# Designing a helical minibinder against an Enterobacterales C40 family peptidase

This site on a C40 family peptidase from Enterobacterales mixes aromatic and aliphatic side chains with several lysines. A binder has to cover the nonpolar surface while leaving those positive charges solvated or paired.

Target sequence: MSKFYSKWKGVKYKWGGTSMAGIDCSAFTREAFKKLHISLPRTTTEQIKHGTEVQKSNLKIGDLVFFKTTPQQRHVGIYVGNGKFMHASSSKGVTISSLDNPYWVEHYELSKRITS

Starting binder, an 85-residue minibinder: MSQEKMYRLLIELFIALGRDLRRRIRRSGRRISRAARRFNREFDRFLRRARSRDRNGSFNVAAITDEEFALMVELMDRAEEDLDS

In silico complex, binder last:
Amino acid sequence: MSKFYSKWKGVKYKWGGTSMAGIDCSAFTREAFKKLHISLPRTTTEQIKHGTEVQKSNLKIGDLVFFKTTPQQRHVGIYVGNGKFMHASSSKGVTISSLDNPYWVEHYELSKRITS
Amino acid sequence: MSQEKMYRLLIELFIALGRDLRRRIRRSGRRISRAARRFNREFDRFLRRARSRDRNGSFNVAAITDEEFALMVELMDRAEEDLDS
């Protein structure tokens, strides 16, 4: 279906019947994997326990990338190739950012490949 | 198999983001930059390849290589940075 082609980035978005407006980072990854019939937990702290660790140099599209933005907060996105990841940013909504950006380099924690 | 379905969903999401970027570039009223022109050209090619249909009218993700998708992501990023700067 073409639901994915409605509104994006900073506007209302409905992905497979779920609103993406105001969605946080782990809800975004959870909804993406739900469409693949893979159940991820709600929080980043639990999501990071799933799958197999992947080195940054071996990332493939669909791998989860995790960041420690503060000692108490973790952020997660989905790798989309060429050093970029897609994530729900609190300030920008669903967006694409660079793993080479100094902020994301500084906060990078690890990556996970989720298998069925 | 799950990686293939994830790739398809991410390509569909990317296409929607790309269409949104093109709309924002048009609405900005600015002269179209080199980055925006390159993005528009390559995005049109990407859409034509992705629109070759498999069963049930879905995008044909097999026609899109990882390198091609990665290039499109880079071009979107550059055009977006130019627009936001």

All structures, and all verdicts on whether binding rose, fell or held, came from computation rather than measurement. Each mutant was made from, and compared with, the best design so far, called the reference.

At the start, binder helix 1 lay against target residues including Trp8, Phe28, Leu36 and Met86. Helix 3 met the target's Val80, Asn82, Lys84 and Ile96.

## Q3E

With Q3E, the binder was predicted to hold the target about as firmly as before. Its Gln3, in helix 1, had only grazed target Ile61 and Arg113. The glutamate packed against target Lys60, but the pose shifted and binder Met6 left target Ala32. The starting design remained the reference.

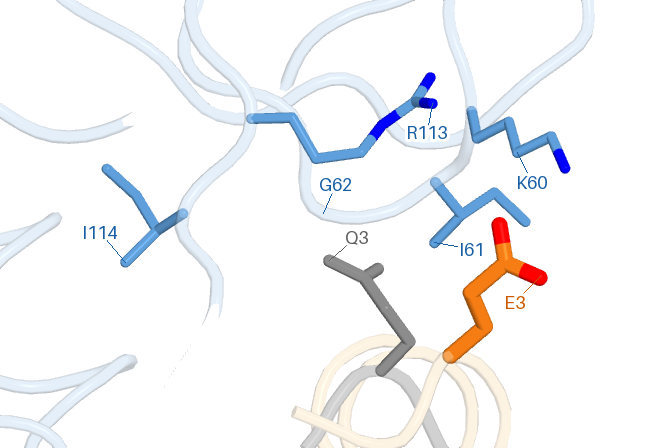
Q3E near target Lys60, Ile61 and Arg113, with the old side chain gray, the new one orange and target residues blue. These views use one predicted model apiece and draw its polar contacts as dashes; the discussion ignores those that don't recur across predictions.

## E12D and R19M

Following E12D and R19M in helix 1, predicted binding was essentially unchanged. The shorter Asp12 kept only slight contact with target Phe4, while Met19 packed on target Trp8, where the arginine had merely brushed Tyr5. The pose moved, trading contacts along the helix, and neither mutation was kept.

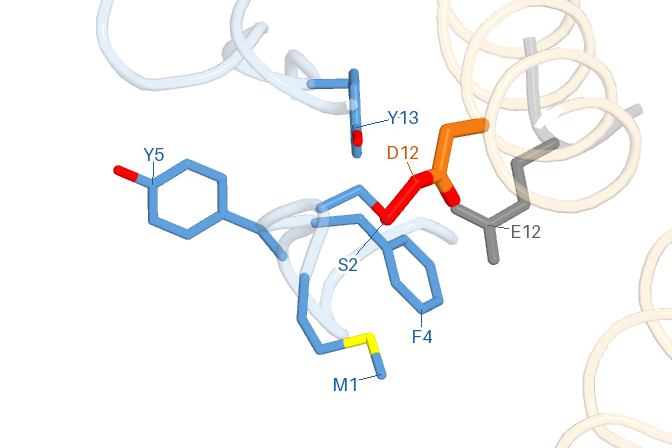
E12D beside target Phe4 and Tyr5.

## L10P, E12D and A70L

For L10P, E12D and A70L, the predicted call was reduced binding, and the mutant was dropped. No reliable pose emerged. Binder Leu10 had packed on target Ile78, Glu12 on Phe4, and Ala70 on Asn82. Proline is the likeliest cause, since it removes both a nonpolar anchor and a backbone hydrogen bond from helix 1, but it was not tested alone.

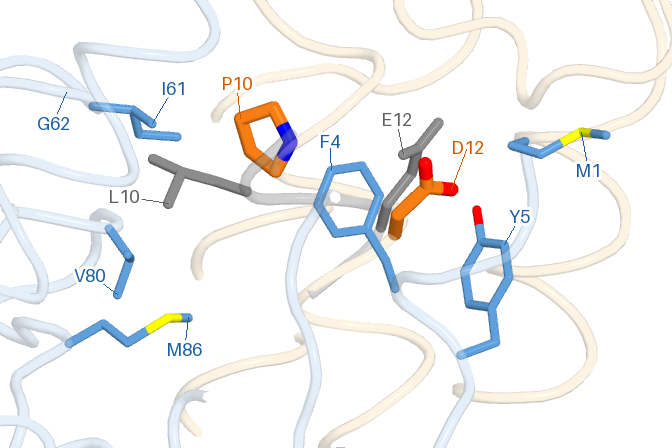
L10P and E12D overlaid on the earlier design's pose, near target Phe4, Ile61, Val80 and Met86.

## L9V, R19L and A50L

Against the reference, L9V, R19L and A50L had the predicted advantage. Binder Leu9 had touched target Phe4, Lys35 and Leu36; the smaller valine sat against Ala32 and Leu36, while binder Met6 lost Ala32. Neither Leu19 nor Leu50, in helix 2, made steady target contact. A better fit at position 9 or less positive charge near the target's lysines could have helped. All three mutations were carried forward.

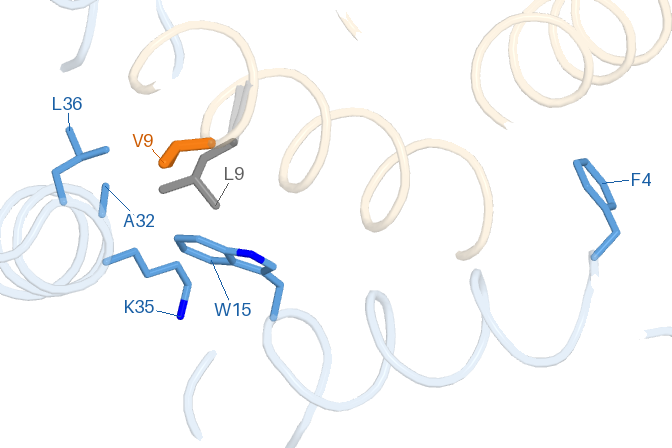
L9V among target Phe4, Ala32, Lys35 and Leu36.

## L19E and E74K

With L19E and E74K, the modelled binder held the target less firmly and had no dependable pose. Binder Leu19 had lacked a steady partner, but Glu74 in helix 3 had formed a salt bridge with target Lys84. Replacing that attraction with like charges plausibly accounted for the loss, though L19E may have contributed. The reference stood.

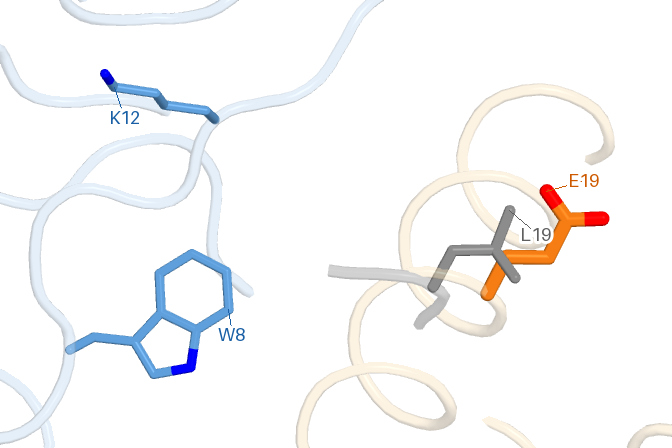
L19E near target Trp8 and Lys12.

## Q3M and R51Y

Following Q3M and R51Y, the binder was expected to bind about as tightly as the reference. Met3 turned a glancing contact with target Ile61 into packing. Tyr51 brought helix 2 against target Phe4, Lys7 and Trp8, which the arginine had not held, and binder Glu12 paired with target Lys14. The contacts did not explain the lack of gain, and the mutations were set aside.

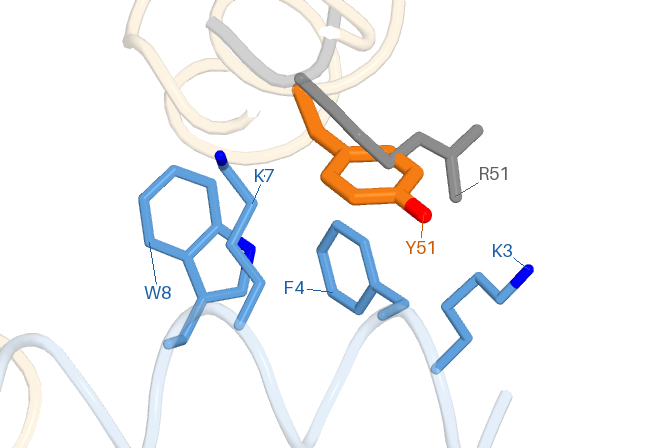
R51Y beside target Phe4, Lys7 and Trp8.

## L10N, F14Y and R48D

The prediction for L10N, F14Y and R48D was much weaker binding, with no trustworthy pose. Binder Leu10 had rested on target Ile78 and Val80, and Phe14 on Ile96; Arg48 had no steady contact. An amide and a hydroxyl are costly to bury without hydrogen-bond partners, which suggests that this patch needed to stay nonpolar. Individual effects were unresolved, and nothing was kept.

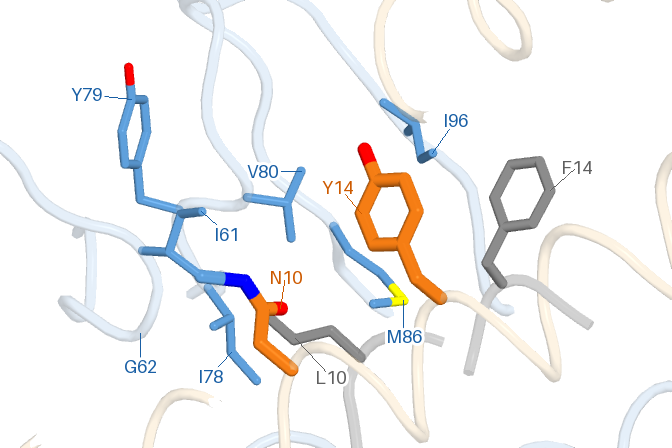
L10N and F14Y near target Ile78, Val80, Met86 and Ile96.

## L47M and R51H

L47M and R51H tied with the reference in predicted binding. Neither helix 2 position had held the target steadily before. In a shifted pose, the flexible Met47 reached target Trp8, while His51 still had no partner. The reference was unchanged.

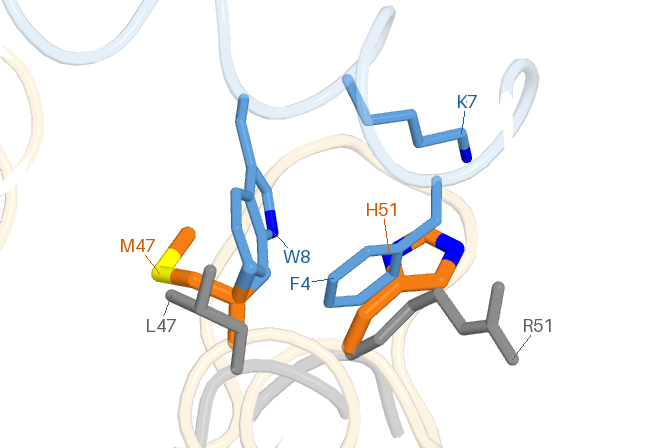
L47M and R51H near target Phe4, Lys7 and Trp8.

## L13I and E80L

With L13I and E80L, the binder was predicted to hold the target far more firmly. Ile13 kept the leucine's contacts with target Phe28 and Met86 and added Trp15. In helix 3, Leu80 grazed target Thr95, as the glutamate had, and also Ile96. Binder Met76 gained packing on target Ile96, Asp77 packed on Lys84, and Glu12 formed a salt bridge with Lys14.

The branched isoleucine may have fitted the aromatic pocket better, and Leu80 may have favored the nonpolar edge, but their shares could not be separated. Both entered the reference.

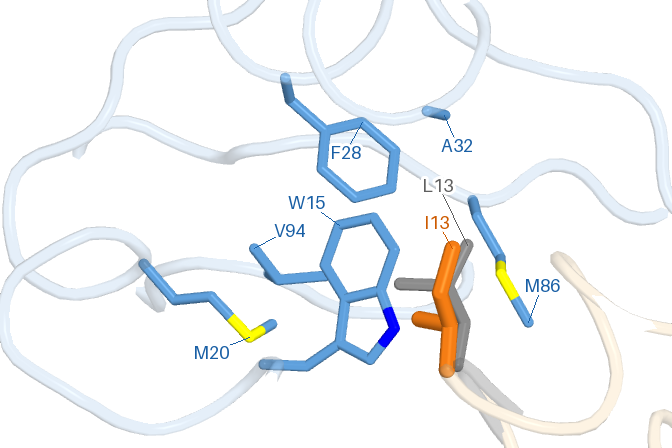
L13I among target Trp15, Phe28 and Met86.

## M1V and Q3E

Following M1V and Q3E, computed binding stayed about level. At the binder's N-terminus, valine packed on target Ile38, where methionine had only skimmed Ile38 and Ile114. Glu3 gave up a faint contact with target Ile61. This end seemed tolerant of change, and neither mutation was retained.

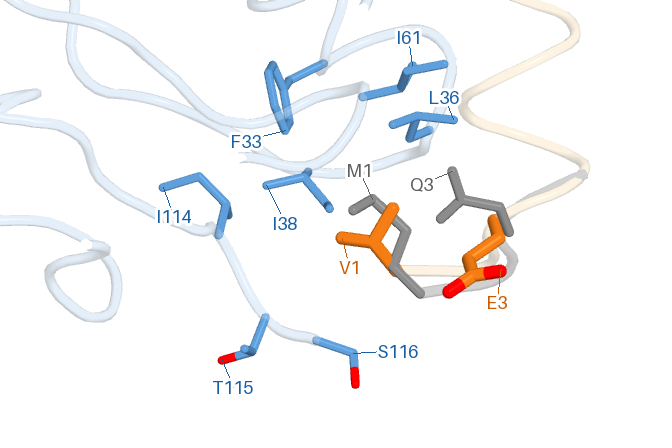
M1V and Q3E near target Ile38, Ile61 and Ile114.

## I15L and D20F

For I15L and D20F, the predicted call was a large drop in binding, so both were discarded. Binder Leu15 kept target Trp8 but lost Val11. Phe20 found no steady partner, whereas the aspartate had lain near target Lys12. Binder Leu10 gained target Ile61, but the Glu12 bridge to target Lys14 disappeared, as did packing by binder Leu19 and Leu50. Either mutation might have unsettled this side of helix 1.

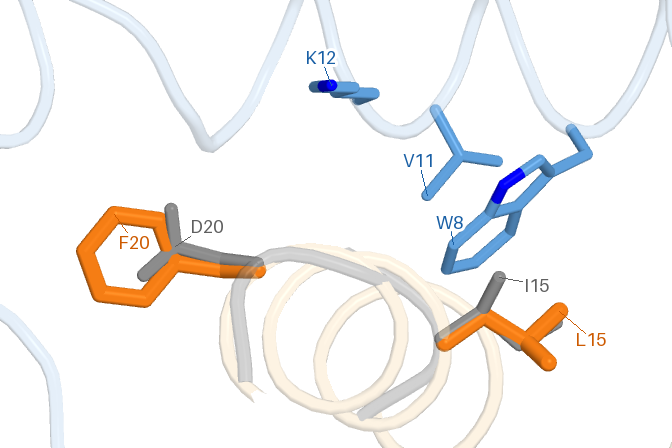
I15L and D20F beside target Trp8, Val11 and Lys12.

## Y7L

Set against the reference, Y7L came out ahead in predicted binding and was carried forward. The tyrosine in helix 1 had packed on target Ile61, yet the leucine made no steady contact. Instead, binder Asp66 met target Ile61, Phe69 met Val80 and Met1 met Ile38, while Phe14 lost Ile96. The benefit therefore looked indirect: removing the bulky ring perhaps let helix 3 settle closer.

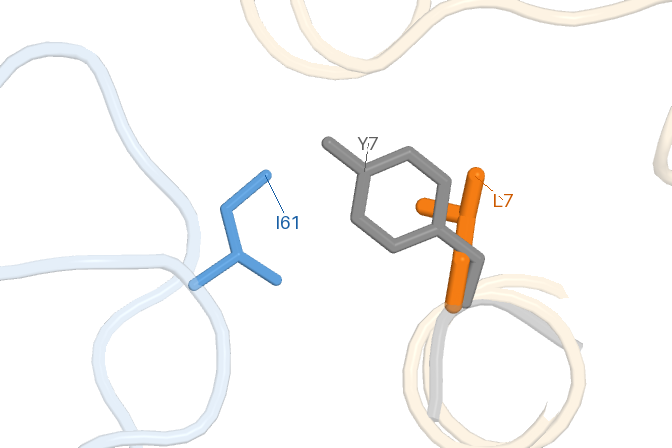
Y7L beside target Ile61.

## E12Q and E74F

With E12Q and E74F, the binder's predicted hold weakened. Gln12 only brushed target Val11, Lys14 and Trp15, losing the salt bridge to Lys14. Phe74 lost both the hydrogen bond to target Asn82 and the salt bridge to Lys84. Binder Leu10 gained target Ile78, but that apparently did not offset removing the charge pairs. The reference kept both glutamates.

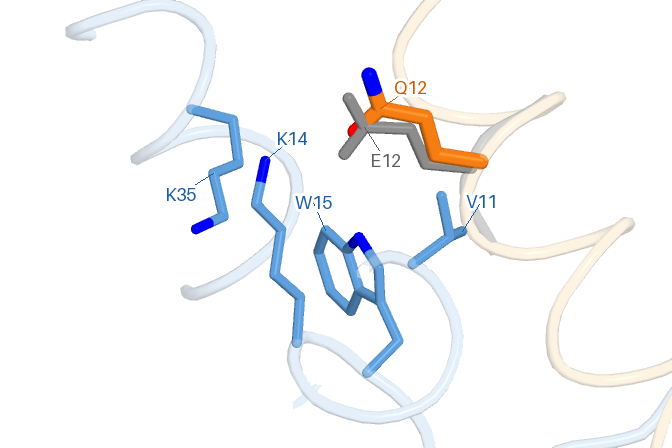
E12Q near target Val11, Lys14 and Trp15.

## L17Y and R22Y

Following L17Y and R22Y in helix 1, the binder was expected to bind far less tightly, and the mutant was dropped. Tyr22 preserved the arginine's hydrogen bond and packing with target Tyr5. Tyr17 kept target Val94 but lost Ile96, making a poor fit of its ring the more likely cause. Binder Asp84 also lost its salt bridge to target Lys92, although Asp20 gained one to Lys12.

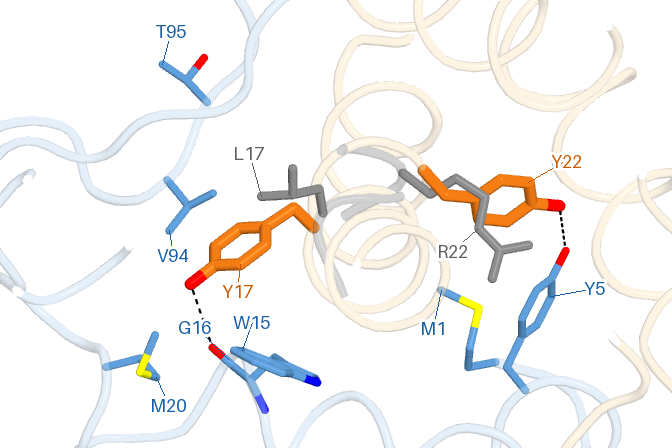
L17Y and R22Y near target Tyr5, Val94 and Thr95.

## D20E and V73I

D20E and V73I were predicted to reduce binding and were not kept. The longer Glu20 formed a salt bridge with target Lys12, which the aspartate had not steadily touched. Ile73, in helix 3, met the same target residues as the valine: Val80, Lys84 and Ile96. These contacts did not explain the loss, though the extra carbon at position 73 may have crowded the interface.

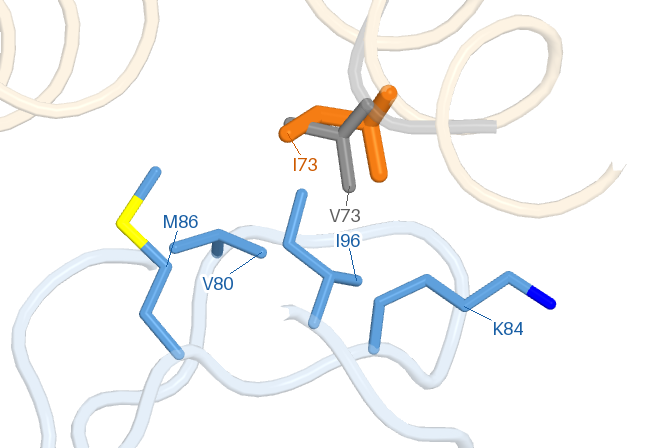
V73I among target Val80, Lys84 and Ile96.

## F69W and M76F

Compared with the reference, F69W and M76F in helix 3 had the predicted advantage, and both were adopted. Binder Phe69 had packed on target Val80; tryptophan, whose ring carries a donor, hydrogen-bonded to that residue's backbone. Phe76 took over the methionine's packing on target Ile96.

Binder Leu10 gained target Met86, Phe14 regained Ile96, and Ala70 formed a backbone hydrogen bond to Asn82. These gains apparently outweighed lost packing by binder Arg22, Asp66 and Val73, though neither mutation was isolated.

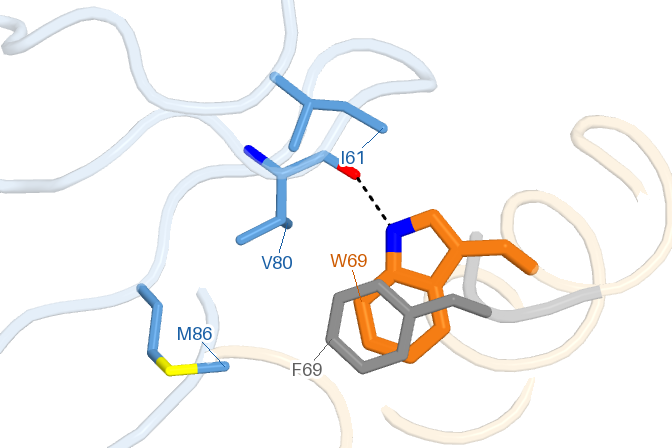
F69W near target Ile61, Val80 and Met86.

## L19W and A70Y

With L19W and A70Y, the modelled binder held the target about as firmly as the reference, which stayed in place. Trp19 barely reached target Lys7, where the leucine had had no steady contact. Tyr70 kept the alanine's packing and backbone hydrogen bond with target Asn82 and added Gly81. The pose shifted, and the extra bulk brought no evident benefit.

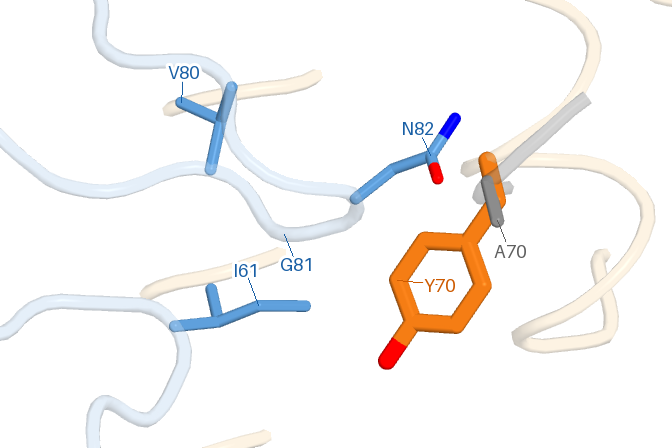
A70Y beside target Val80, Gly81 and Asn82.

## Q3E and L17I

Following Q3E and L17I, predicted binding was about the same, and neither was kept. Glu3 still grazed target Lys60 but no longer Ile61. Ile17 reproduced the leucine's packing on target Val94, Thr95 and Ile96, suggesting that either aliphatic shape suited this strand.

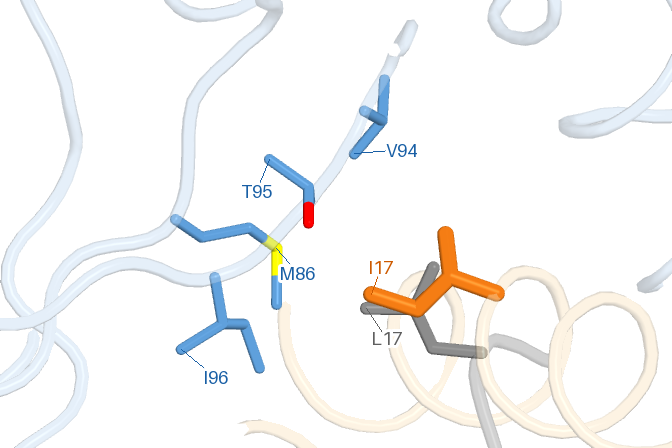
L17I against target Val94, Thr95 and Ile96.

## The final design

The best design was the reference established by F69W and M76F, which also carried Y7L, L9V, L13I, R19L, A50L and E80L. It was predicted to bind far better than the start, with a confidently modelled interface.

Final binder: MSQEKMLRVLIEIFIALGLDLRRRIRRSGRRISRAARRFNREFDRFLRRLRSRDRNGSFNVAAITDEEWALMVELFDRALEDLDS

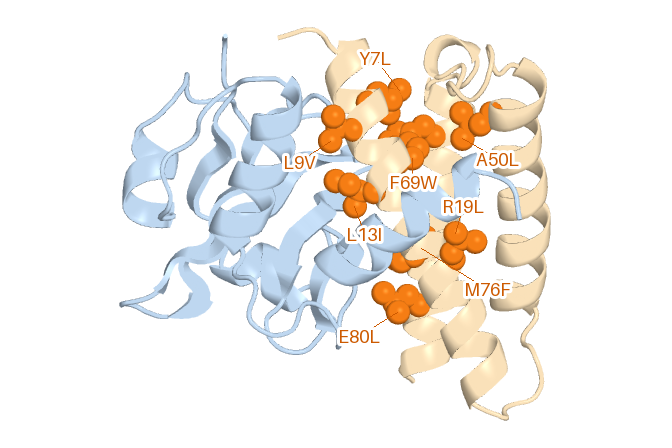
The final complex, with the target pale blue, the binder pale orange and side chains that differ from the start as orange spheres.

## What this target wants from a binder

The predictions favored a nonpolar face on binder helix 1: Val9 against target Ala32, Lys35 and Leu36, Leu10 against Ile78, Val80 and Met86, and Ile13 against Phe28 and Met86. Binder Phe14 covered target Ile96, Ile15 met Trp8, and leucine or isoleucine at position 17 covered Val94 through Ile96. At position 7, leucine was preferred to tyrosine.

On helix 3, they favored Trp69 bonding to the backbone of target Val80, together with Phe76 on Ile96. Acidic binder residues paired with the surrounding lysines, Glu74 and Asp77 with target Lys84 and Asp84 with target Lys92.

Changes to avoid, all inferred from combined mutants, were proline or asparagine at binder position 10, tyrosine at 14 or 17, and loss of the acid at 74. The pairs I15L with D20F and D20E with V73I were also disfavored. Extra contacts from binder positions 1, 3, 47, 51 and 70 brought no predicted gain.